The target is peptidyl-tRNA hydrolase.

Target sequence: MVLVTRADLKLSKGKLAAQCGHAVMECALRAKKESPRELDRYRREGARKIVCKAADEEALRKILAHAKSAGVIAYLVKDAGHTEIPPGTVTVVGLGPGPRGEIDKITGHLQLMG

Starting binder sequence: SEEDYEFIREKGIIFLRALEELLNAAEENGIPISDEIVMRVIDITDEILFAAMDALEELEEEEEEEEEEQ

The two are predicted to dock like this:
Amino acid sequence: MVLVTRADLKLSKGKLAAQCGHAVMECALRAKKESPRELDRYRREGARKIVCKAADEEALRKILAHAKSAGVIAYLVKDAGHTEIPPGTVTVVGLGPGPRGEIDKITGHLQLMG
Amino acid sequence: SEEDYEFIREKGIIFLRALEELLNAAEENGIPISDEIVMRVIDITDEILFAAMDALEELEEEEEEEEEEQ
Repeated sequence: MVLVTRADLKLSKGKLAAQCGHAVMECALRAKKESPRELDRYRREGARKIVCKAADEEALRKILAHAKSAGVIAYLVKDAGHTEIPPGTVTVVGLGPGPRGEIDKITGHLQLMG
Repeated sequence: SEEDYEFIREKGIIFLRALEELLNAAEENGIPISDEIVMRVIDITDEILFAAMDALEELEEEEEEEEEEQ
């Protein structure tokens, strides 16, 4: 599963963790319904997660659109606004679980976080 | 059931919000939060979710077996 964050946002570490966790949860729930064999494989292989970064919101939305057209599970996370960041701020896009080759086509050029 | 999965989703969101507040409060009081802790939160999120999913599946299988035994 790949999580893409925004390089142009200065999220606290707590918010970054929560937004990424939200993407993980939604992607896993969708996979349970739509791709249960892919979810089972993901779990058997250790439920691996990779965090990347992209430039801005537009980059995240392009990644979302690419994943949808390729049939890859994807979820766009928006902040609920209980913090200093405005409600509806796009923060993270989650991709997968799914075929690694298809996910790599979408995100393989992005820089890893850390 | 679908209602059980929605309940799990709702509680997961509440859990993540509470964890965010805890970590933010720690940083505000001068306690550093590492990238490792961020990655651990990300990892544990679906581990907890999977445990709940497995429990639901076990209950559904038991119900189906009881119905088939009739």

All the structures and binding effects below are computed predictions, and none of them has been measured.

The first variant is T45F+D46F, in the binder's second helix. T45 rests against target G21, while D46 touches target V24, hydrogen-bonds to Y42 and forms a salt bridge with K49. The T45F+D46F variant is predicted to bind the target better, and it becomes the incumbent. F45 keeps G21 and reaches M25, and F46 trades the polar interactions for packing against target V24, Y42, R43, A47 and K49. Glycine leaves an open patch on a helix surface, so a ring may cover target G21 more fully than threonine does. Since the mutations arrive together, this comparison cannot credit either one.

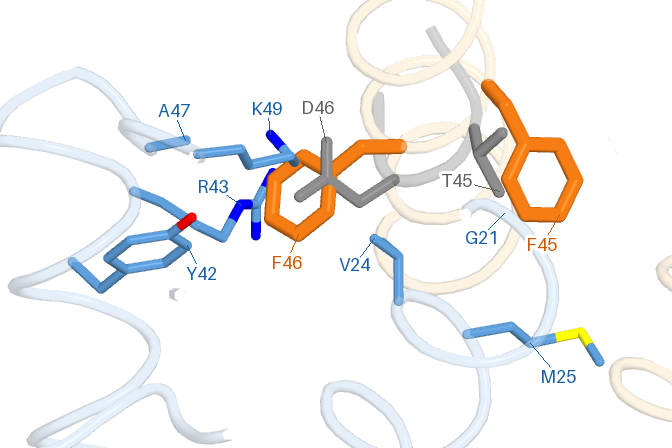
T45F+D46F beside target G21, V24, M25, Y42, R43, A47 and K49, with old side chains in gray, new ones in orange and target residues in blue. In every panel, a dashed line is a polar contact in that particular model; the discussion ignores those that don't recur across predictions.

Next is F45M, which replaces the ring lying on target G21 and M25. If F45M is engineered into this binder, the target is expected to find it a looser partner, so F45 stays. Methionine touches the same residues, which suggests that reaching them is not enough. A flat, rigid ring probably covers this patch better than a flexible chain, and gives up less freedom in doing so.

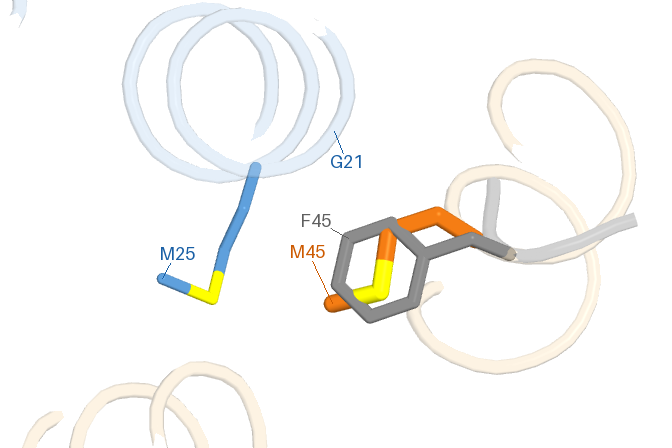
F45M with target G21 and M25.

G12S is in the binder's first helix, where the glycine only grazes target M25. On prediction, this mutation leaves affinity for the target as is, and it is not kept. Serine does sit against M25, but a small polar group probably has little to offer a methionine side chain.

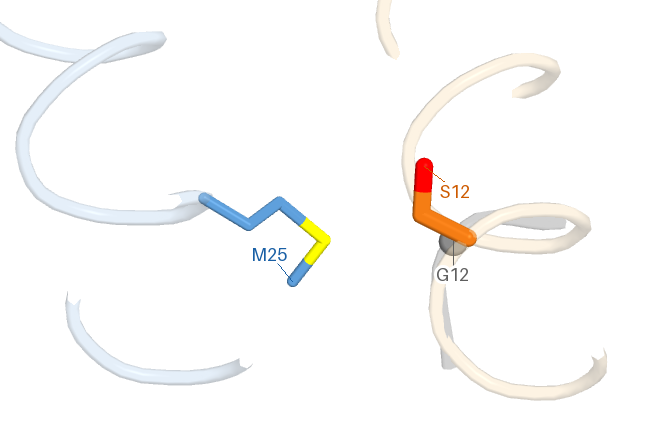
G12S with target M25.

G12F puts a much larger residue in place of the same glycine, at the fringe of target M25. The binder with G12F is a comparable hit to the incumbent in the model, and G12 remains. Even the ring makes only glancing contact with M25. Position 12 seems to have room for bulk without offering much surface to bury it against.

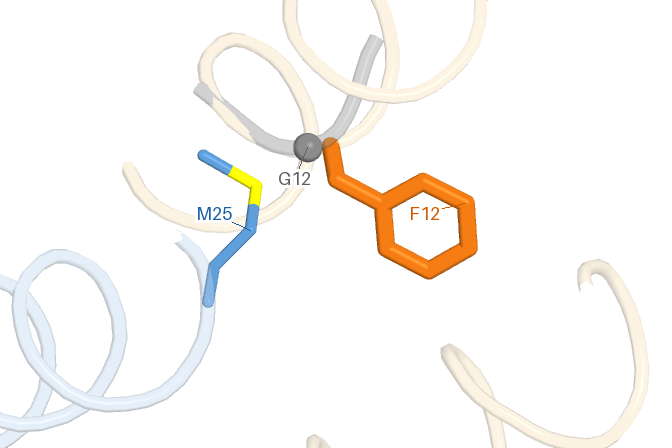
G12F with target M25.

F50D, in the second helix, swaps out a ring that contacts target A28, L39 and R43. What F50D does, basically, is leave predicted binding as it was, so the incumbent stands. Aspartate loses A28 and L39 but forms a salt bridge with R43, while the binder's F46 picks up the abandoned residues. The new charge pair and the neighboring ring may together make up for the loss.

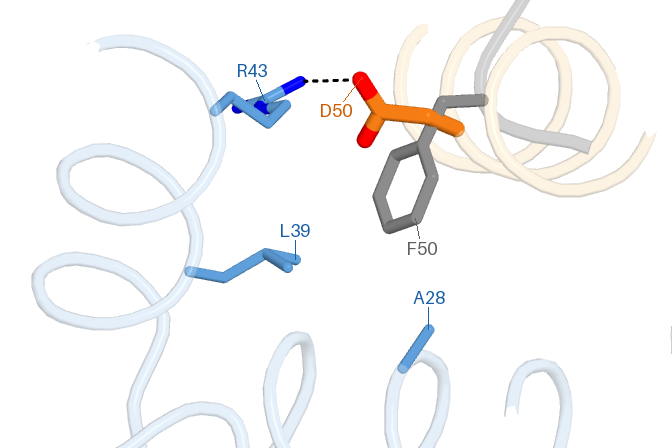
F50D with target A28, L39 and R43.

N24Q lengthens a first-helix side chain that hydrogen-bonds to target S12 and the backbone of G14. The N24Q variant probably binds the target about equally, going by the prediction, and is set aside. Glutamine gives up those bonds and makes one to target E84. Exchanging polar partners may be a roughly even trade here, since water can also satisfy such groups.

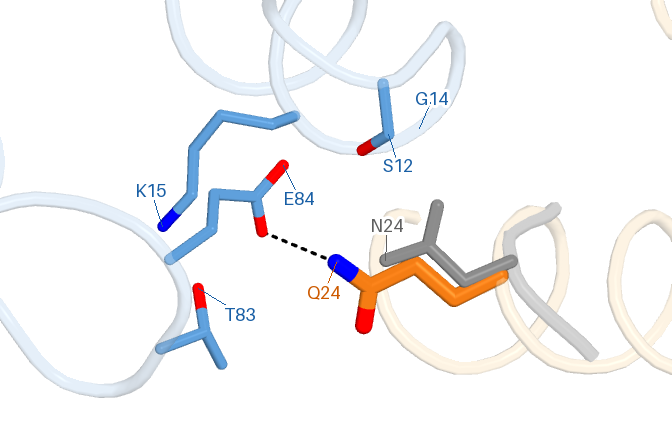
N24Q with target S12, G14, K15, T83 and E84.

R9F+I33D changes the first helix and the connecting loop together. Binder R9 lies against target E26 and L29 and forms a salt bridge with E26, while binder I33 leans on target K13. With R9F+I33D built in, the target is expected to find the binder a looser partner, and neither mutation is carried forward. F9 touches M25, E26 and L29 but cannot pair with the acid, and D33 still touches K13 without forming a salt bridge. The cost could come from the lost charge pair, from removing a hydrophobic loop residue, or from both.

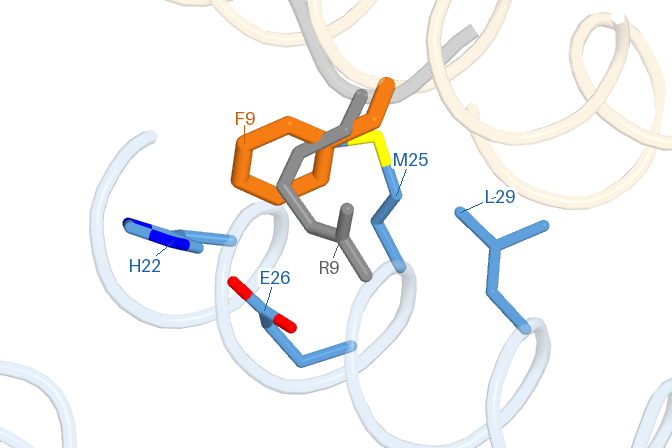
The R9F half of the pair, with target H22, M25, E26 and L29.

E57Q removes the charge from a second-helix residue that forms a salt bridge with target K32. The computed affinity for the target is left as is, and E57 stays. Glutamine hydrogen-bonds to the same lysine, so a neutral polar partner appears to serve about as well as an acid at this end of the interface.

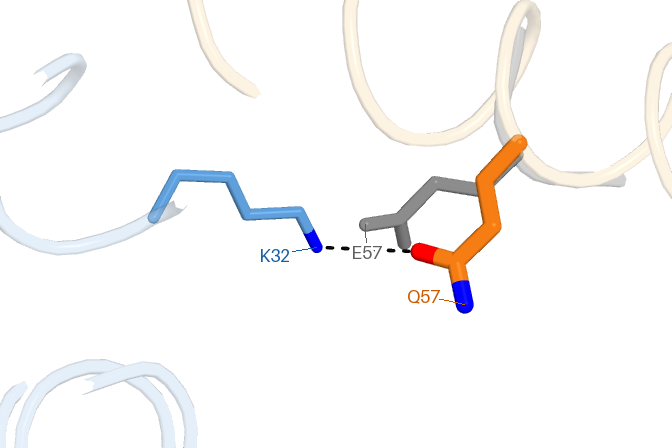
E57Q with target K32.

F45S returns to the ring over target G21 and M25, this time with a small polar replacement. The binder with F45S is a weaker predicted hit than the incumbent and is dropped. Serine loses M25 and hardly reaches G21. Taken with the methionine result, this suggests that the patch needs a broad nonpolar face to cover it.

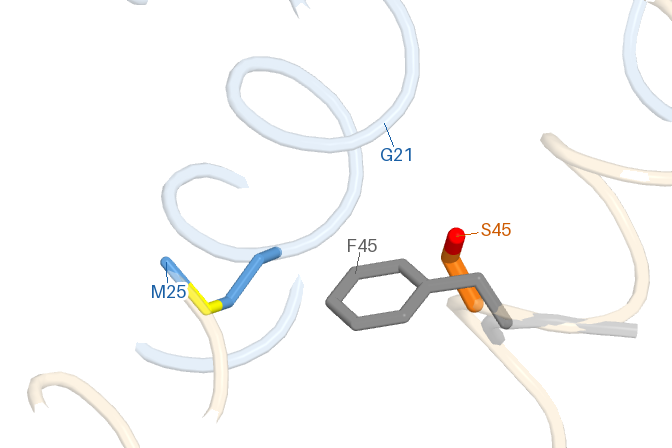
F45S with target G21 and M25.

F50H offers a smaller, more polar ring in place of the phenylalanine on target A28, L39 and R43. In the model, this basically leaves binding as it was, so F50 is retained. Histidine holds on to L39 and R43 and lets go of A28. With aspartate also tolerated, position 50 looks permissive, at least while F46 is nearby.

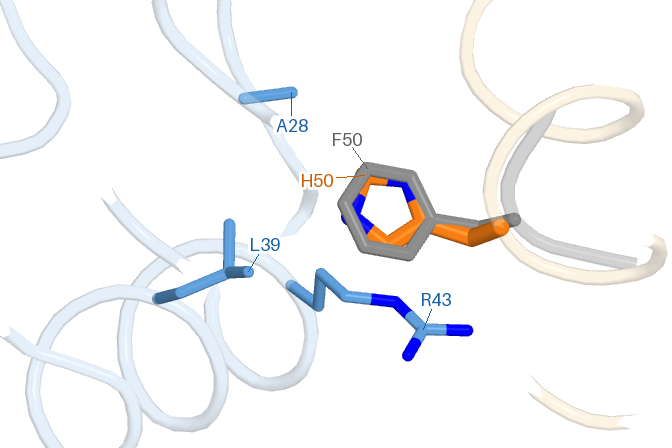
F50H with target A28, L39 and R43.

L16Q alters the binder's first helix where leucine nestles against target A18, G21 and H22. The L16Q variant is predicted to bind the target worse, and the leucine stays. Glutamine keeps those neighbors and even adds hydrogen bonds to the backbone of G21 and H22. The likely trouble is that an amide must shed water to sit here, and bonds to an already hydrogen-bonded helix backbone may not repay that cost.

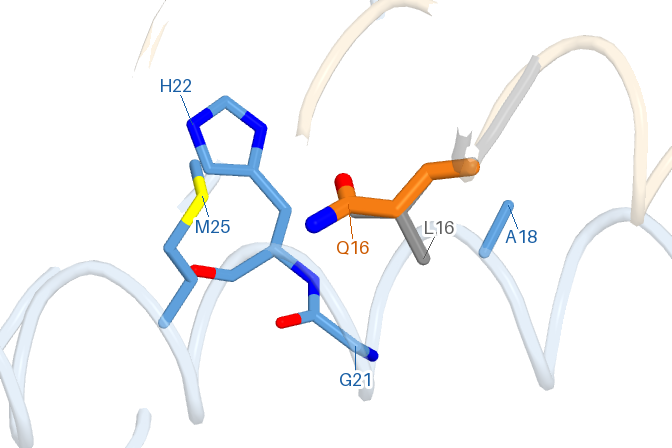
L16Q with target A18, G21, H22 and M25.

N24D puts an acid of similar shape in place of the asparagine bonded to target S12 and the G14 backbone. If N24D goes into this binder, the target is expected to find it an unchanged partner, and the incumbent holds. Aspartate keeps the S12 bond and loses the one to G14. As with glutamine, the exact hydrogen-bond pattern seems to matter little.

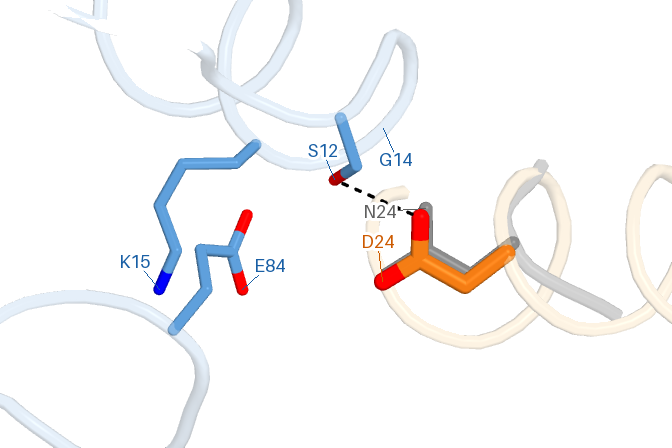
N24D with target S12, G14, K15 and E84.

F46T revisits the second-helix ring that spreads across target V24, Y42, R43, A47 and K49. This mutation improves predicted affinity for the target, giving a new incumbent with F45 and T46. Threonine touches only V24 and K49, but it hydrogen-bonds to K49. Binder F50 also regains contact with target Y42, though it loses A28. A compact residue with both a methyl and a hydroxyl plausibly suits a site shared by a valine and a lysine, whereas the ring may have crowded it.

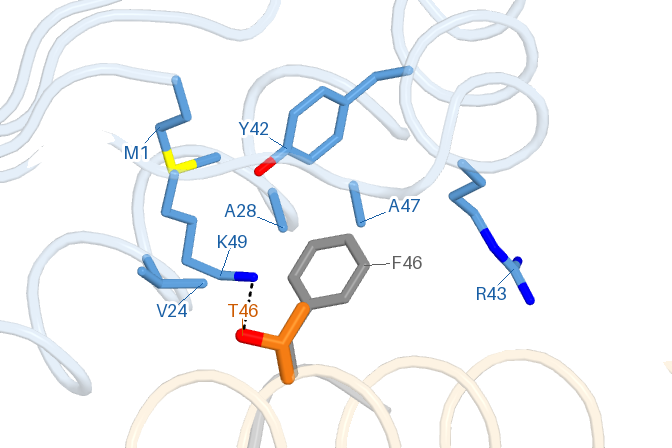
F46T with target M1, V24, A28, Y42, R43, A47 and K49.

L56V shortens a second-helix residue that has no persistent contact with the target. The binder with L56V is a stronger hit than the incumbent by prediction, and it takes over. Valine makes no lasting contact either, and the rest of the interface is unchanged. An effect on the binder's own fold is possible, but the contacts do not explain this result.

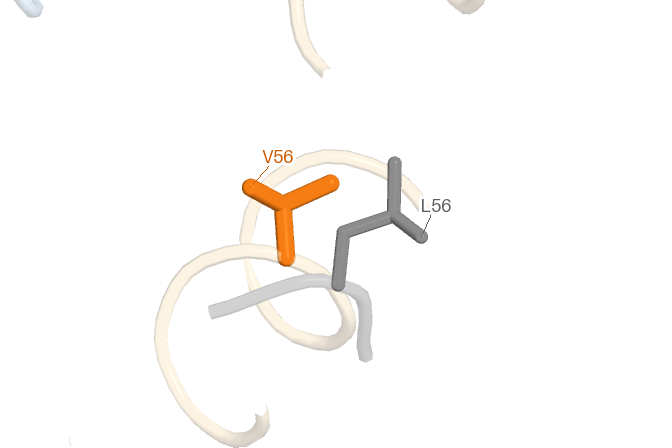
L56V, with no target residue near enough to be drawn.

N24D now comes up on the incumbent carrying F45, T46 and V56, where the asparagine still bonds to target S12 and the G14 backbone. What N24D does here, basically, is leave modelled binding as it was, and N24 remains. This time aspartate preserves both bonds. The outcome is the same with or without the G14 bond, so that bond is probably not decisive.

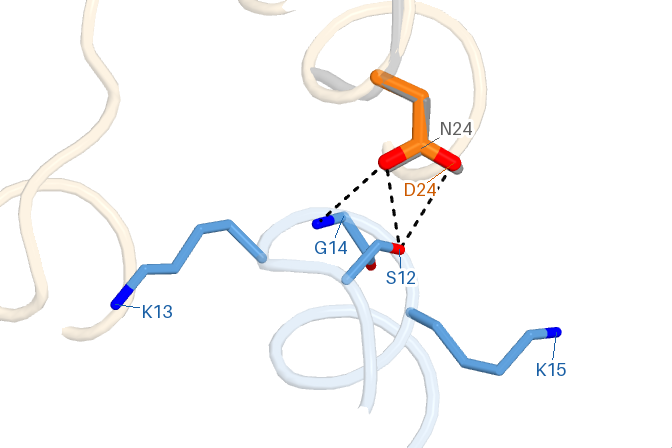
N24D with target S12, K13, G14 and K15.

E58A removes a second-helix acid that makes no consistent contact with the target. The E58A variant is computed to bind about equally and is not adopted. Alanine also stays clear of the target, as would be expected of a position outside the interface.

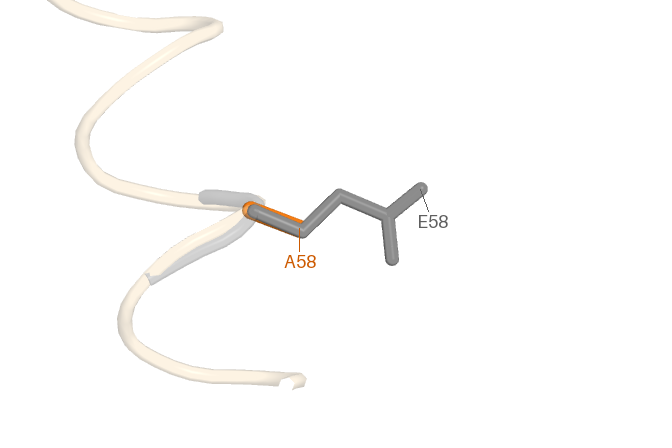
E58A, with no target residue within drawing range.

I13L rearranges the branching of a first-helix side chain that sits on target H22 and M25. With I13L engineered in, the target is expected to find the binder an unchanged partner, so I13 stays. Leucine touches the same residues, suggesting that either hydrophobic shape can do this job.

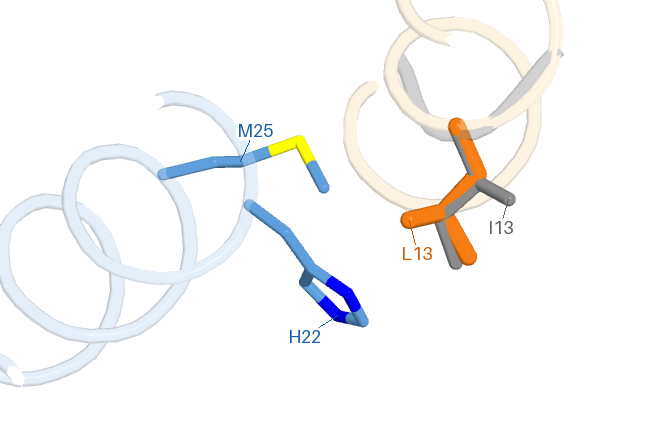
I13L with target H22 and M25.

The best design overall is the L56V incumbent, which differs from the start by T45F+D46T+L56V. It is predicted to bind far better than the starting binder, and its interface is modelled with confidence.

Final binder sequence: SEEDYEFIREKGIIFLRALEELLNAAEENGIPISDEIVMRVIDIFTEILFAAMDAVEELEEEEEEEEEEQ

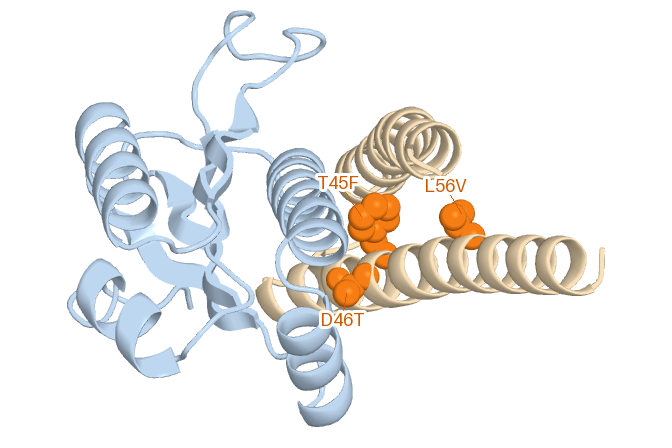
The whole final complex, with the target in pale blue, the binder in pale orange and the side chains that differ from the start as orange spheres.

For this target, the predictions favor nonpolar cover over the helix face formed by its A18, G21, H22 and M25. The clearest preferences are phenylalanine at binder position 45, ahead of methionine or serine, and leucine at 16, ahead of glutamine. Isoleucine or leucine serves at 13. At binder position 46, facing target V24 and K49, they favor a compact hydrogen-bonding threonine over an aromatic ring. Valine at 56 is also preferred, for reasons the interface does not reveal.

Around that center, the model pairs binder E2, E20, D35, D43, D54 and E57 with the target's lysines and arginine, and binder R9 with target E26. Of the acids, only E57 is varied, and a neutral amide does as well. Binder positions 12, 24, 50 and 58 accept the replacements tried without a predicted gain. The changes the predictions argue against are giving up the ring at 45, putting an amide at 16, keeping a ring at 46, and replacing R9 and I33 together with phenylalanine and aspartate.